Interviewer: How does a binder grip a surface where small alanines and glycines, with their exposed backbone, lie among hydrophobic and charged side chains? That is the problem at this site on a putative hydrolase of the HAD superfamily from Alphaproteobacteria.

The target sequence is: MVAQHFEHIDTWVFDLDNTLYHPSADLFGLMDPKFAAYVMRVTGFDAARAAQLAIDYWHSHGSTMAGLMEEHNVDPHHFLAEVHDIDISHLTTDPALAEAIGTLPGRKIVYTNGSNHHAARVLNARGLTHAFDAVFGIEEAALTPKPHAQSFATVFGRAGVTPTTAAMFEDEARNLVVPHDLGMRTVHVHETPLDAAHVHHGTDNLTAFLSQVLR

The starting minibinder, 71 residues long, is: VSEETRAALRRLLERDPRLARMFREFGLDSDELSDAERARQARIFLSMLPVLARAMDLPDETAAEIERALA

Co-folded model of the target and the binder:
């Protein structure tokens, strides 16, 4: 039974994007052009070259933003404000998900590579704000993104998360490797969950999964 | 923990900004935490140390010094 694997959990850590809303909402479809446009403006590259540089910085510096900060002296707060300036009016509240998260025993926190402001907007649009005890955006991670081990260390230190009694919910399976290595219970929230050692559970329906955990 | 271990850790943190930042984030570089809070933060840090040491390419000696200081 799924519930037995979560009996020891006192802290529930949730990613935001594509986890607390379904990927069909396609917020990355709105944000990706803004990433590309920002890189184009600071580099002078065309769209294809800018998109590739964003990927290259992700590999060489740990994130697109980290590369822009170091190589182009980009203000991270300016970058985040622009790339998260998207229309999310198509997001709707999810009372069932809010109830499921709110019923989980212990602490519920959001941990996102997005900005605090983006997280607040999305949580409000989804009716989830009051289900969570705290929100840790990229600012709280000292601008160090998942999947870097330093990101998890910074956030879990600030939040007081004990990994061996915590669960991690993520749509991006690479962000579950460090949690797994730290002894967290790992859940891949994805239409095609990864079958891998660092993924303990997979689900394409977070609310239904949490109902099984709560049984 | 011995005075020698505390001194060695202090020197390490002065020379490694990444470690100093991590200790600051856990509240382990000051006396602001209660004894119970500090013990909890130290246990969390120690639980993460094998992963952090690999990610930060810390020498084995450095990781051992941290373990002794926080035990």
């Amino acid at each position: 039974m799924v519930a037995q694997h979560f009996e020891h959990i006192d802290t529930w850590v949730f990613d935001l994007d594509n986890t607390l809303y379904h990927p069909s909402a396609d917020l990355f479809g709105l944000m990706d052009p803004k990433f590309a446009a920002y890189v184009m403006r600071v580099t002078g590259f065309d769209a294809a070259r800018a998109a590739q540089l964003a990927i290259d910085y992700w590999h060489s510096h740990g994130s697109t933003m980290a590369g822009l900060m170091e190589e182009h002296n980009v203000d991270p707060h300016h970058f985040l404000a622009e790339v998260h300036d998207i229309d999310i009016s198509h997001l709707t509240t999810d009372p069932a998900l809010a109830e499921a998260i709110g019923t989980l025993p212990g602490r519920k926190i959001v941990y996102t590579n997005g900005s605090n402001h983006h997280a607040a907007r999305v949580l409000n649009a989804r009716g989830l704000t009051h289900a969570f005890d705290a929100v840790f955006g990229i600012e709280e991670a000292a601008l160090t993104p998942k999947p870097h081990a330093q990101s998890f260390a910074t956030v879990f230190g600030r939040a007081g998360v004990t990994p061996t009694t915590a669960a991690m919910f993520e749509d991006e399976a690479r962000n579950l490797v460090v949690p797994h290595d730290l002894g967290m219970r790992t859940v891949h929230v994805h239409e095609t969950p990864l079958d891998a050692a660092h993924v303990h559970h997979g689900t394409d329906n977070l609310t239904a999964f949490l109902s099984q955990v709560l049984r | 923990v011995s005075e020698e271990t505390r001194a060695a850790l202090r020197r390490l943190l002065e020379r490694d900004p990444r470690l100093a930042r991590m200790f600051r984030e856990f509240g382990l570089d000051s006396d602001e935490l209660s004894d119970a809070e500090r013990a909890r933060q130290a246990r969390i840090f120690l639980s993460m140390l094998p992963v952090l040491a690999r990610a930060m390419d810390l020498p084995d000696e450095t990781a051992a010094e941290i373990e002794r200081a926080l035990a």

Designer: All the structures and outcomes here are computed, not measured: each complex is predicted, then assessed at its interface. The binder meets the target with its second and third helices. Each trial alters the best design so far, called the template.

Interviewer: What happens with Ile44Thr, in the binder's third helix?

Designer: It ranks far worse. Ile44 rests against target Gly160 and Val161, and with threonine the complex has no reliable predicted arrangement. Threonine keeps the branched shape but is shorter and carries a hydroxyl, which may be costly to bury here. Isoleucine stays.

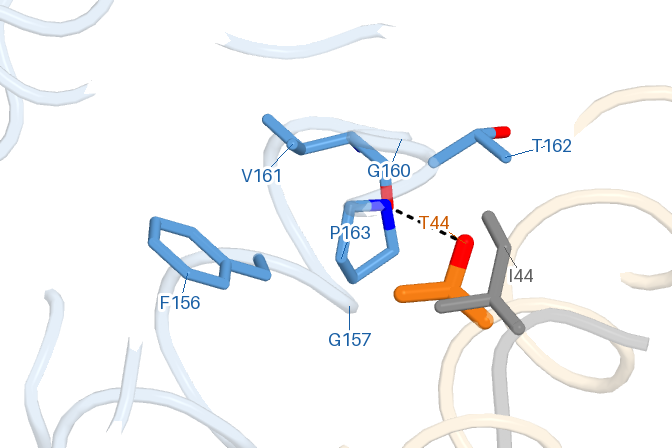
Ile44Thr, with the old side chain gray, the new one orange, and target residues including Gly160 and Val161 blue. In every panel, a dashed line is a polar contact in that particular model; a bond that most other predictions lack is treated as absent in the text.

Interviewer: And Glu25Gly, in the second helix?

Designer: Computed binding goes up sharply, making this the template. Glu25 lay against target Thr154 and formed a salt bridge with target Arg158; glycine instead makes a backbone-to-backbone hydrogen bond with that arginine. Removing the side chain plausibly lets the main chains approach. Elsewhere, binder Arg21 gains target Ala142, binder Met48 trades target Phe152 and Phe156 for Pro163, and binder Ile44 leaves target Gly160.

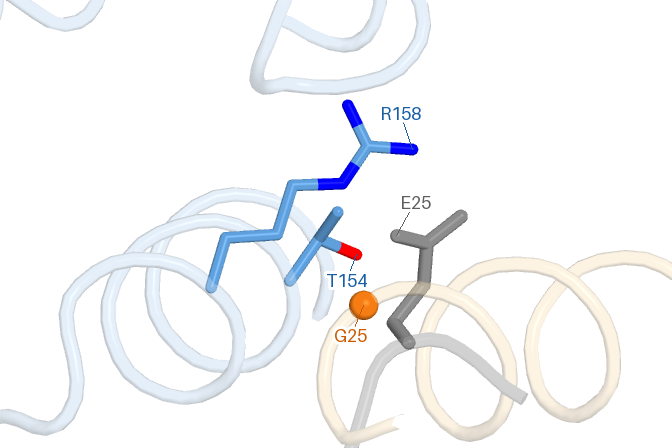
Glu25Gly beside target Thr154 and Arg158.

Interviewer: What about Arg54Glu, in the third helix?

Designer: The substitution is predicted to diminish binding greatly. Arg54 forms a salt bridge with target Asp181, and the variant cannot be placed with confidence. Glutamate would face another negative charge, so repulsion is a likely cause.

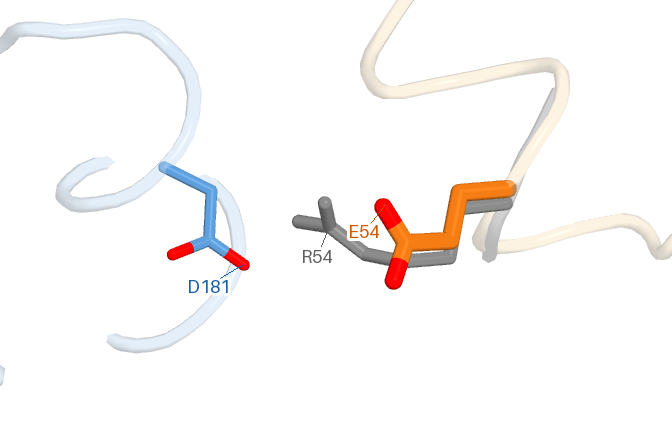
Arg54Glu beside target Asp181.

Interviewer: How does Met48Phe fare, in the same helix?

Designer: Far worse than the template. Met48 fits among target Ala153, Pro163 and Leu182, whereas phenylalanine yields no dependable complex. Both are hydrophobic, but a rigid ring may not fit where a flexible chain does.

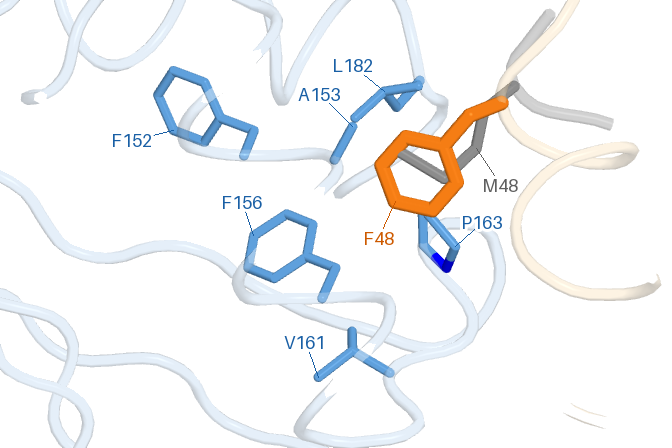
Met48Phe among target residues including Ala153, Pro163 and Leu182.

Interviewer: What does Arg24Glu do in the second helix?

Designer: It is predicted to boost binding, and it is carried forward. Arg24 only grazed target Arg158, a like charge, while glutamate forms a salt bridge with it. Exchanging repulsion for attraction probably explains the gain.

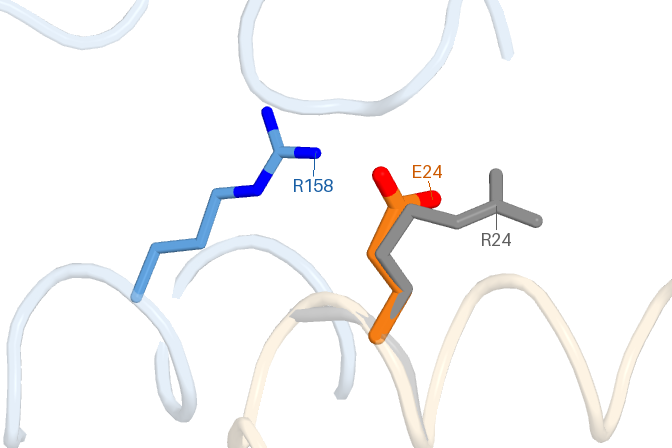
Arg24Glu beside target Arg158.

Interviewer: And Leu13Ser, in the first helix?

Designer: Computed binding goes down steeply, so the template is unchanged. Neither residue holds a steady contact with the target, so the interface doesn't explain this. Leucine might support the binder's own fold.

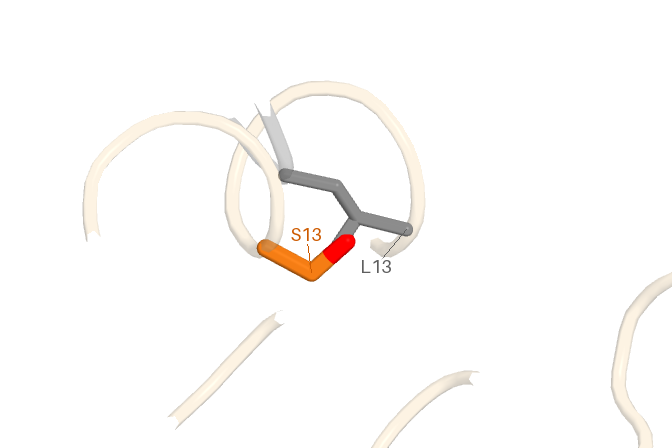
Leu13Ser, with the old binder laid onto the new pose and no target residue near enough to draw.

Interviewer: What comes of Phe26Lys, in the second helix?

Designer: That trial ranks far worse. Phe26 lies over target Ala153 and Gly157, small residues that leave room for a broad ring. With lysine the binder's placement becomes uncertain, perhaps because a charge is poorly accommodated on that patch.

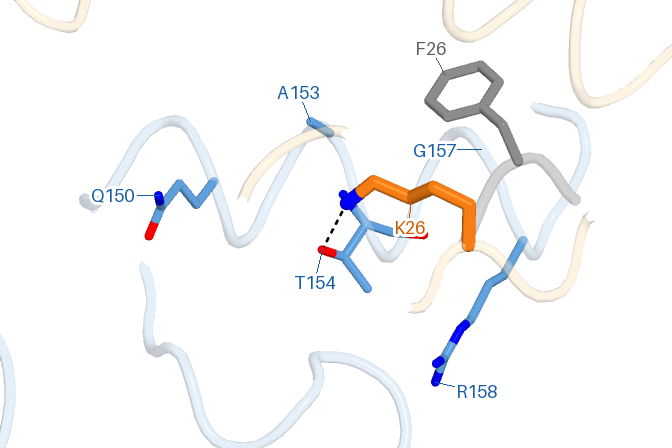
Phe26Lys with target residues including Ala153 and Gly157.

Interviewer: Back in the third helix, what about Ile44Val?

Designer: It ranks better and joins the template. Like isoleucine, valine only brushes target Val161, Thr162 and Pro163, but binder Arg40 gains a hydrogen bond to target Thr162. A shorter side chain may let this region settle. Valine and threonine are similar in size, which suggests polarity was threonine's problem, though that trial used an earlier template.

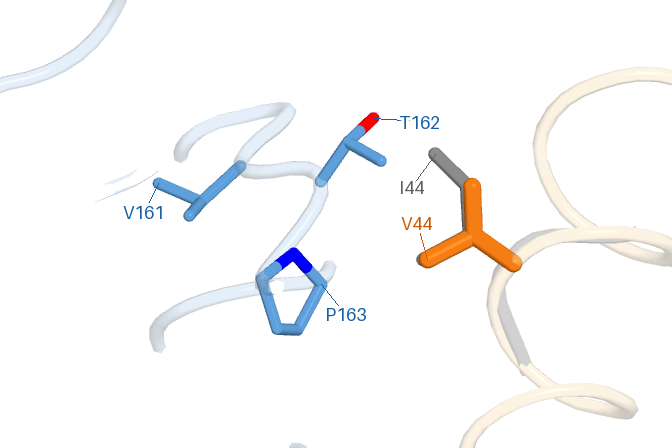
Ile44Val beside target Val161, Thr162 and Pro163.

Interviewer: And Arg40Glu, a helical turn away?

Designer: Computed binding goes down a long way. Arg40 leans on target Gly160 and hydrogen-bonds to its backbone and to Thr162; glutamate scarcely reaches that threonine. Binder Arg18 also loses target Gln150, and binder Glu24 loses its salt bridge. A negative charge may be unwelcome near the loop's backbone oxygens, disturbing the wider interface.

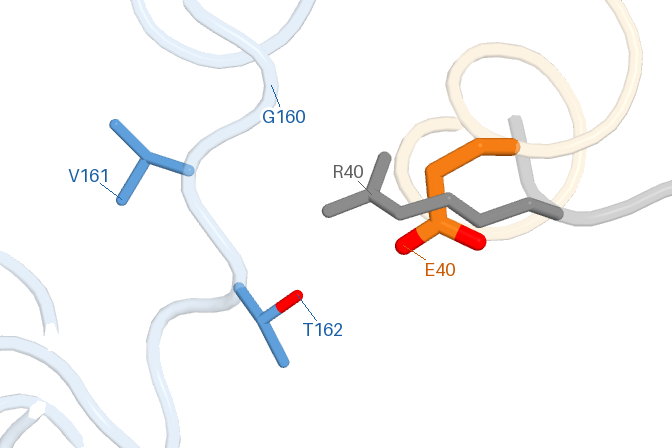
Arg40Glu beside target Gly160, Val161 and Thr162.

Interviewer: How about Met22Trp, in the second helix?

Designer: It ranks far worse. Met22 nestles against target Gln150 and Ala153, and tryptophan leaves no convincing bound arrangement. Its double ring is probably too bulky this close to the target helix.

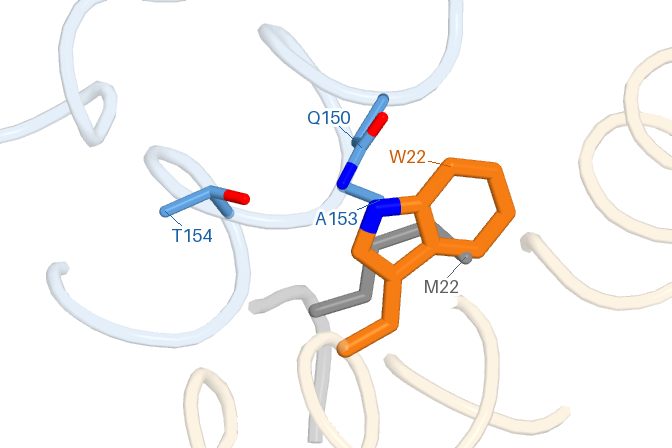
Met22Trp beside target Gln150, Ala153 and Thr154.

Interviewer: What if Glu24Ser and Val51Asn come together?

Designer: The pair is predicted to diminish binding severely, with no trustworthy complex. Serine cannot keep the salt bridge to target Arg158, and asparagine brings a polar amide to where Val51, in the third helix, meets target Asp181 and Leu182. Either could be responsible, and neither is kept.

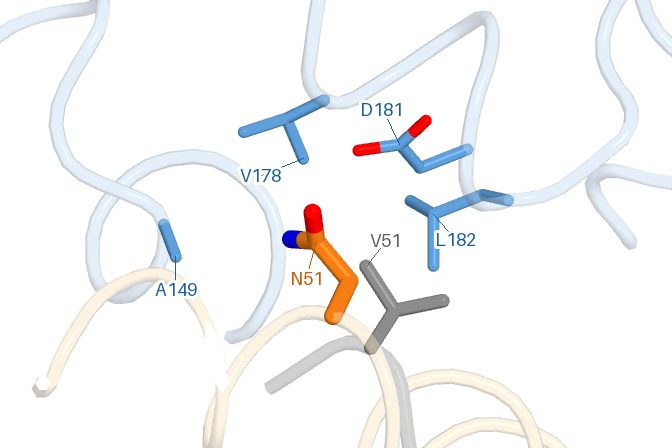
Val51Asn with target residues including Asp181 and Leu182.

Interviewer: And Met48Leu with Ala71Phe?

Designer: This variant ranks far worse, and its position on the target is unresolved. Branched leucine may not reproduce methionine's fit against target Ala153, Pro163 and Leu182. Ala71, at the binder's tail, has no lasting target contact, so position 48 is the likelier cause, but the trial doesn't separate them.

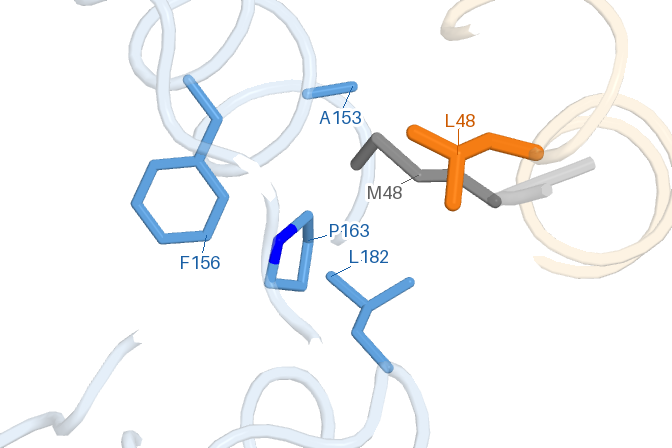
Met48Leu, laid onto the earlier design's pose, near target Ala153, Phe156, Pro163 and Leu182.

Interviewer: What about Glu24Asn with Gly25Glu?

Designer: Computed binding goes down heavily, and no reliable placement emerges. Both template residues engage target Arg158, Glu24 by charge and Gly25 through its backbone. Asparagine removes the charge, and restoring a side chain at 25 may obstruct the backbone approach. Their separate shares are unknown.

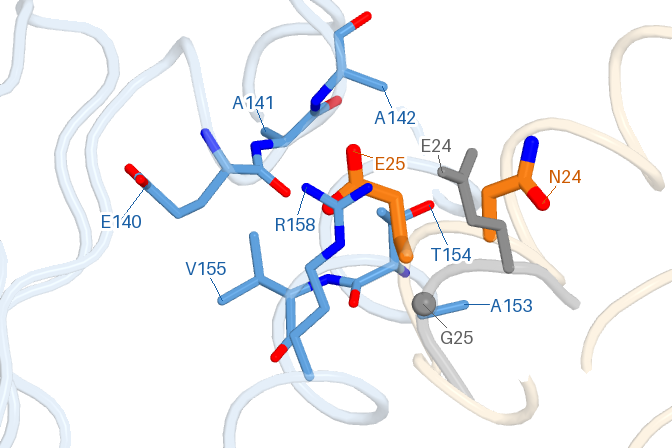
Gly25Glu and Glu24Asn, laid onto the earlier design's pose, with target residues including Thr154 and Arg158.

Interviewer: How does Met56Asn do, in the third helix?

Designer: It ranks far worse. Met56 lies against target Gln150, and the variant has no well-defined docking. Short, polar asparagine probably cannot supply the same reach and nonpolar surface.

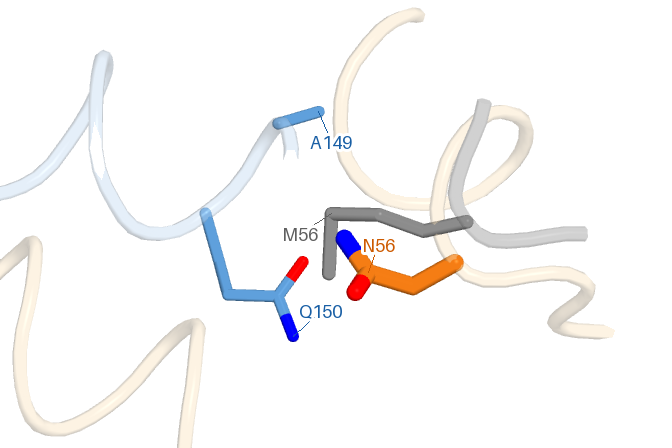
Met56Asn, laid onto the earlier design's pose, near target Ala149 and Gln150.

Interviewer: And Leu13Ser together with Arg21Pro?

Designer: Computed binding goes up, and both enter the template. Pro21 touches target Ala142 as arginine did, while Ser13 has no steady target partner. Binder Arg18 loses target Gln150, and binder Glu24 loses its salt bridge to target Arg158, so the contacts don't account for the gain. Proline might stiffen the early part of the second helix. Leu13Ser alone did badly on an earlier template, but proline is never tried alone, so the credit belongs to the pair.

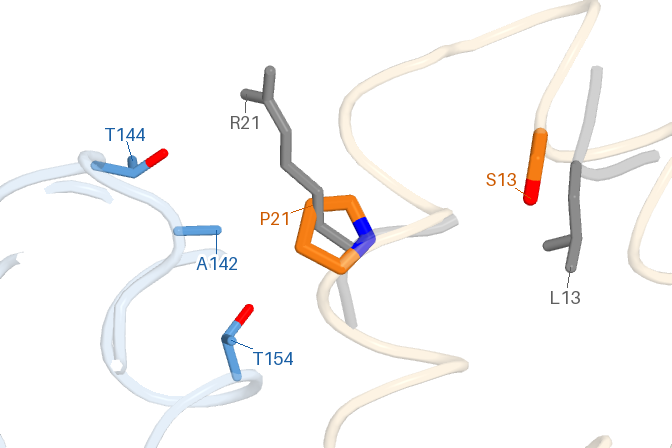
Arg21Pro and Leu13Ser, with target Ala142, Thr144 and Thr154.

Interviewer: What does Arg40Lys do?

Designer: Computed binding stays about level, and the template keeps arginine. Lysine retains the positive charge but only skims target Thr162, giving up the hydrogen bonds to it and to target Gly160. Those bonds apparently add little here.

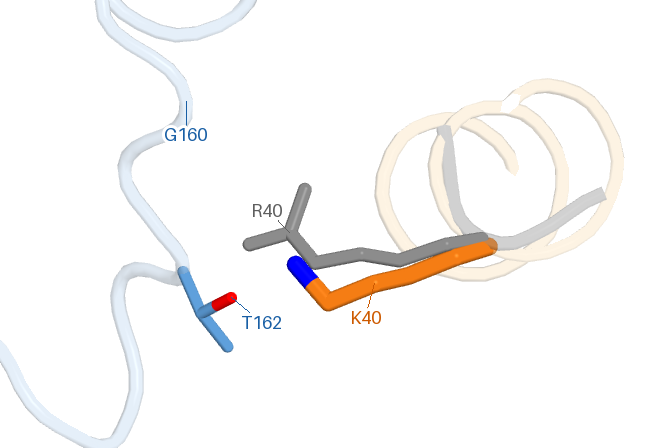
Arg40Lys beside target Gly160 and Thr162.

Interviewer: And Arg40Ser?

Designer: It ranks about the same, so arginine again stays. Serine makes no persistent target contact, which suggests that neither the hydrogen bonds nor the positive charge is essential on this template. Glutamate's earlier penalty then more likely reflects its negative charge.

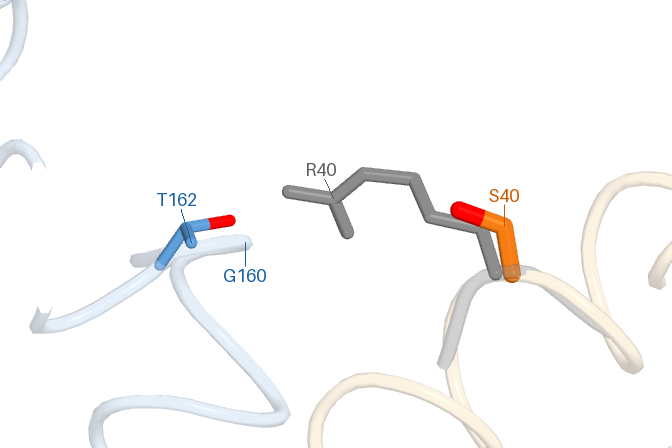
Arg40Ser with target Gly160 and Thr162.

Interviewer: What happens with Phe26Gln?

Designer: It ranks worse and is not kept. Glutamine still lies against target Gly157 and hydrogen-bonds to the backbone of target Ala153, while binder Arg40 loses its bonds to target Gly160 and Thr162. As with lysine at 26, a polar side chain seems a poor replacement for the ring's broad nonpolar face.

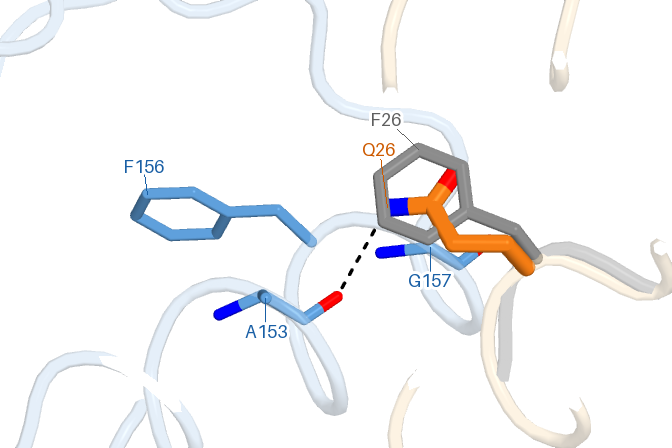
Phe26Gln beside target Ala153, Phe156 and Gly157.

Interviewer: Which design is best overall?

Designer: The one carrying Leu13Ser, Arg21Pro, Arg24Glu, Glu25Gly and Ile44Val. It ranks far better than the start, and its interface is predicted with confidence.

Its sequence is: VSEETRAALRRLSERDPRLAPMFEGFGLDSDELSDAERARQARVFLSMLPVLARAMDLPDETAAEIERALA

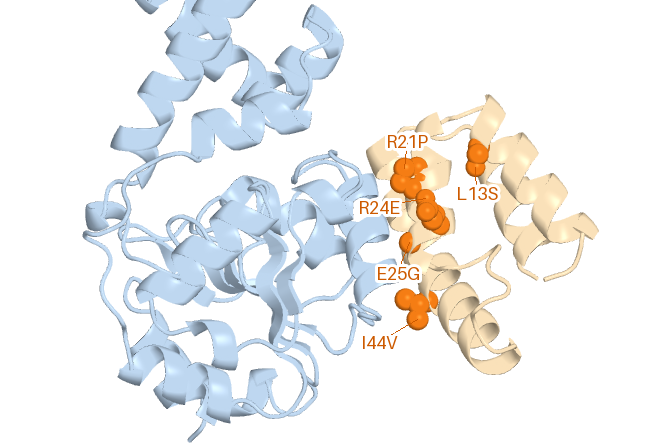
The whole final complex, with the target pale blue, the binder pale orange, and side chains that differ from the start as orange spheres.

Interviewer: So what does this target want from a binder?

Designer: The predictions favor a closely fitted hydrophobic face. Binder Met22, Phe26, Met48 and Leu52 surround target Ala153, with binder Val51 on target Leu182 and binder Met56 on target Gln150. They prefer an aromatic ring at 26, flexible methionines at 22, 48 and 56, and small, nonpolar valine at 44.

Around that face, they favor glycine at binder position 25, bonding to the backbone of target Arg158, while binder Gln41 bonds to the backbone of target Gly157. Glutamate is preferred to arginine at binder position 24, although its salt bridge does not persist, and arginine to glutamate at 54. Binder Pro21 and Ser13 are favored as a pair, and position 40 accepts arginine, lysine or serine.

They disfavor bulky rings at binder positions 22 and 48, polar side chains at 26, 44 and 56, and negative charge at 40 and 54.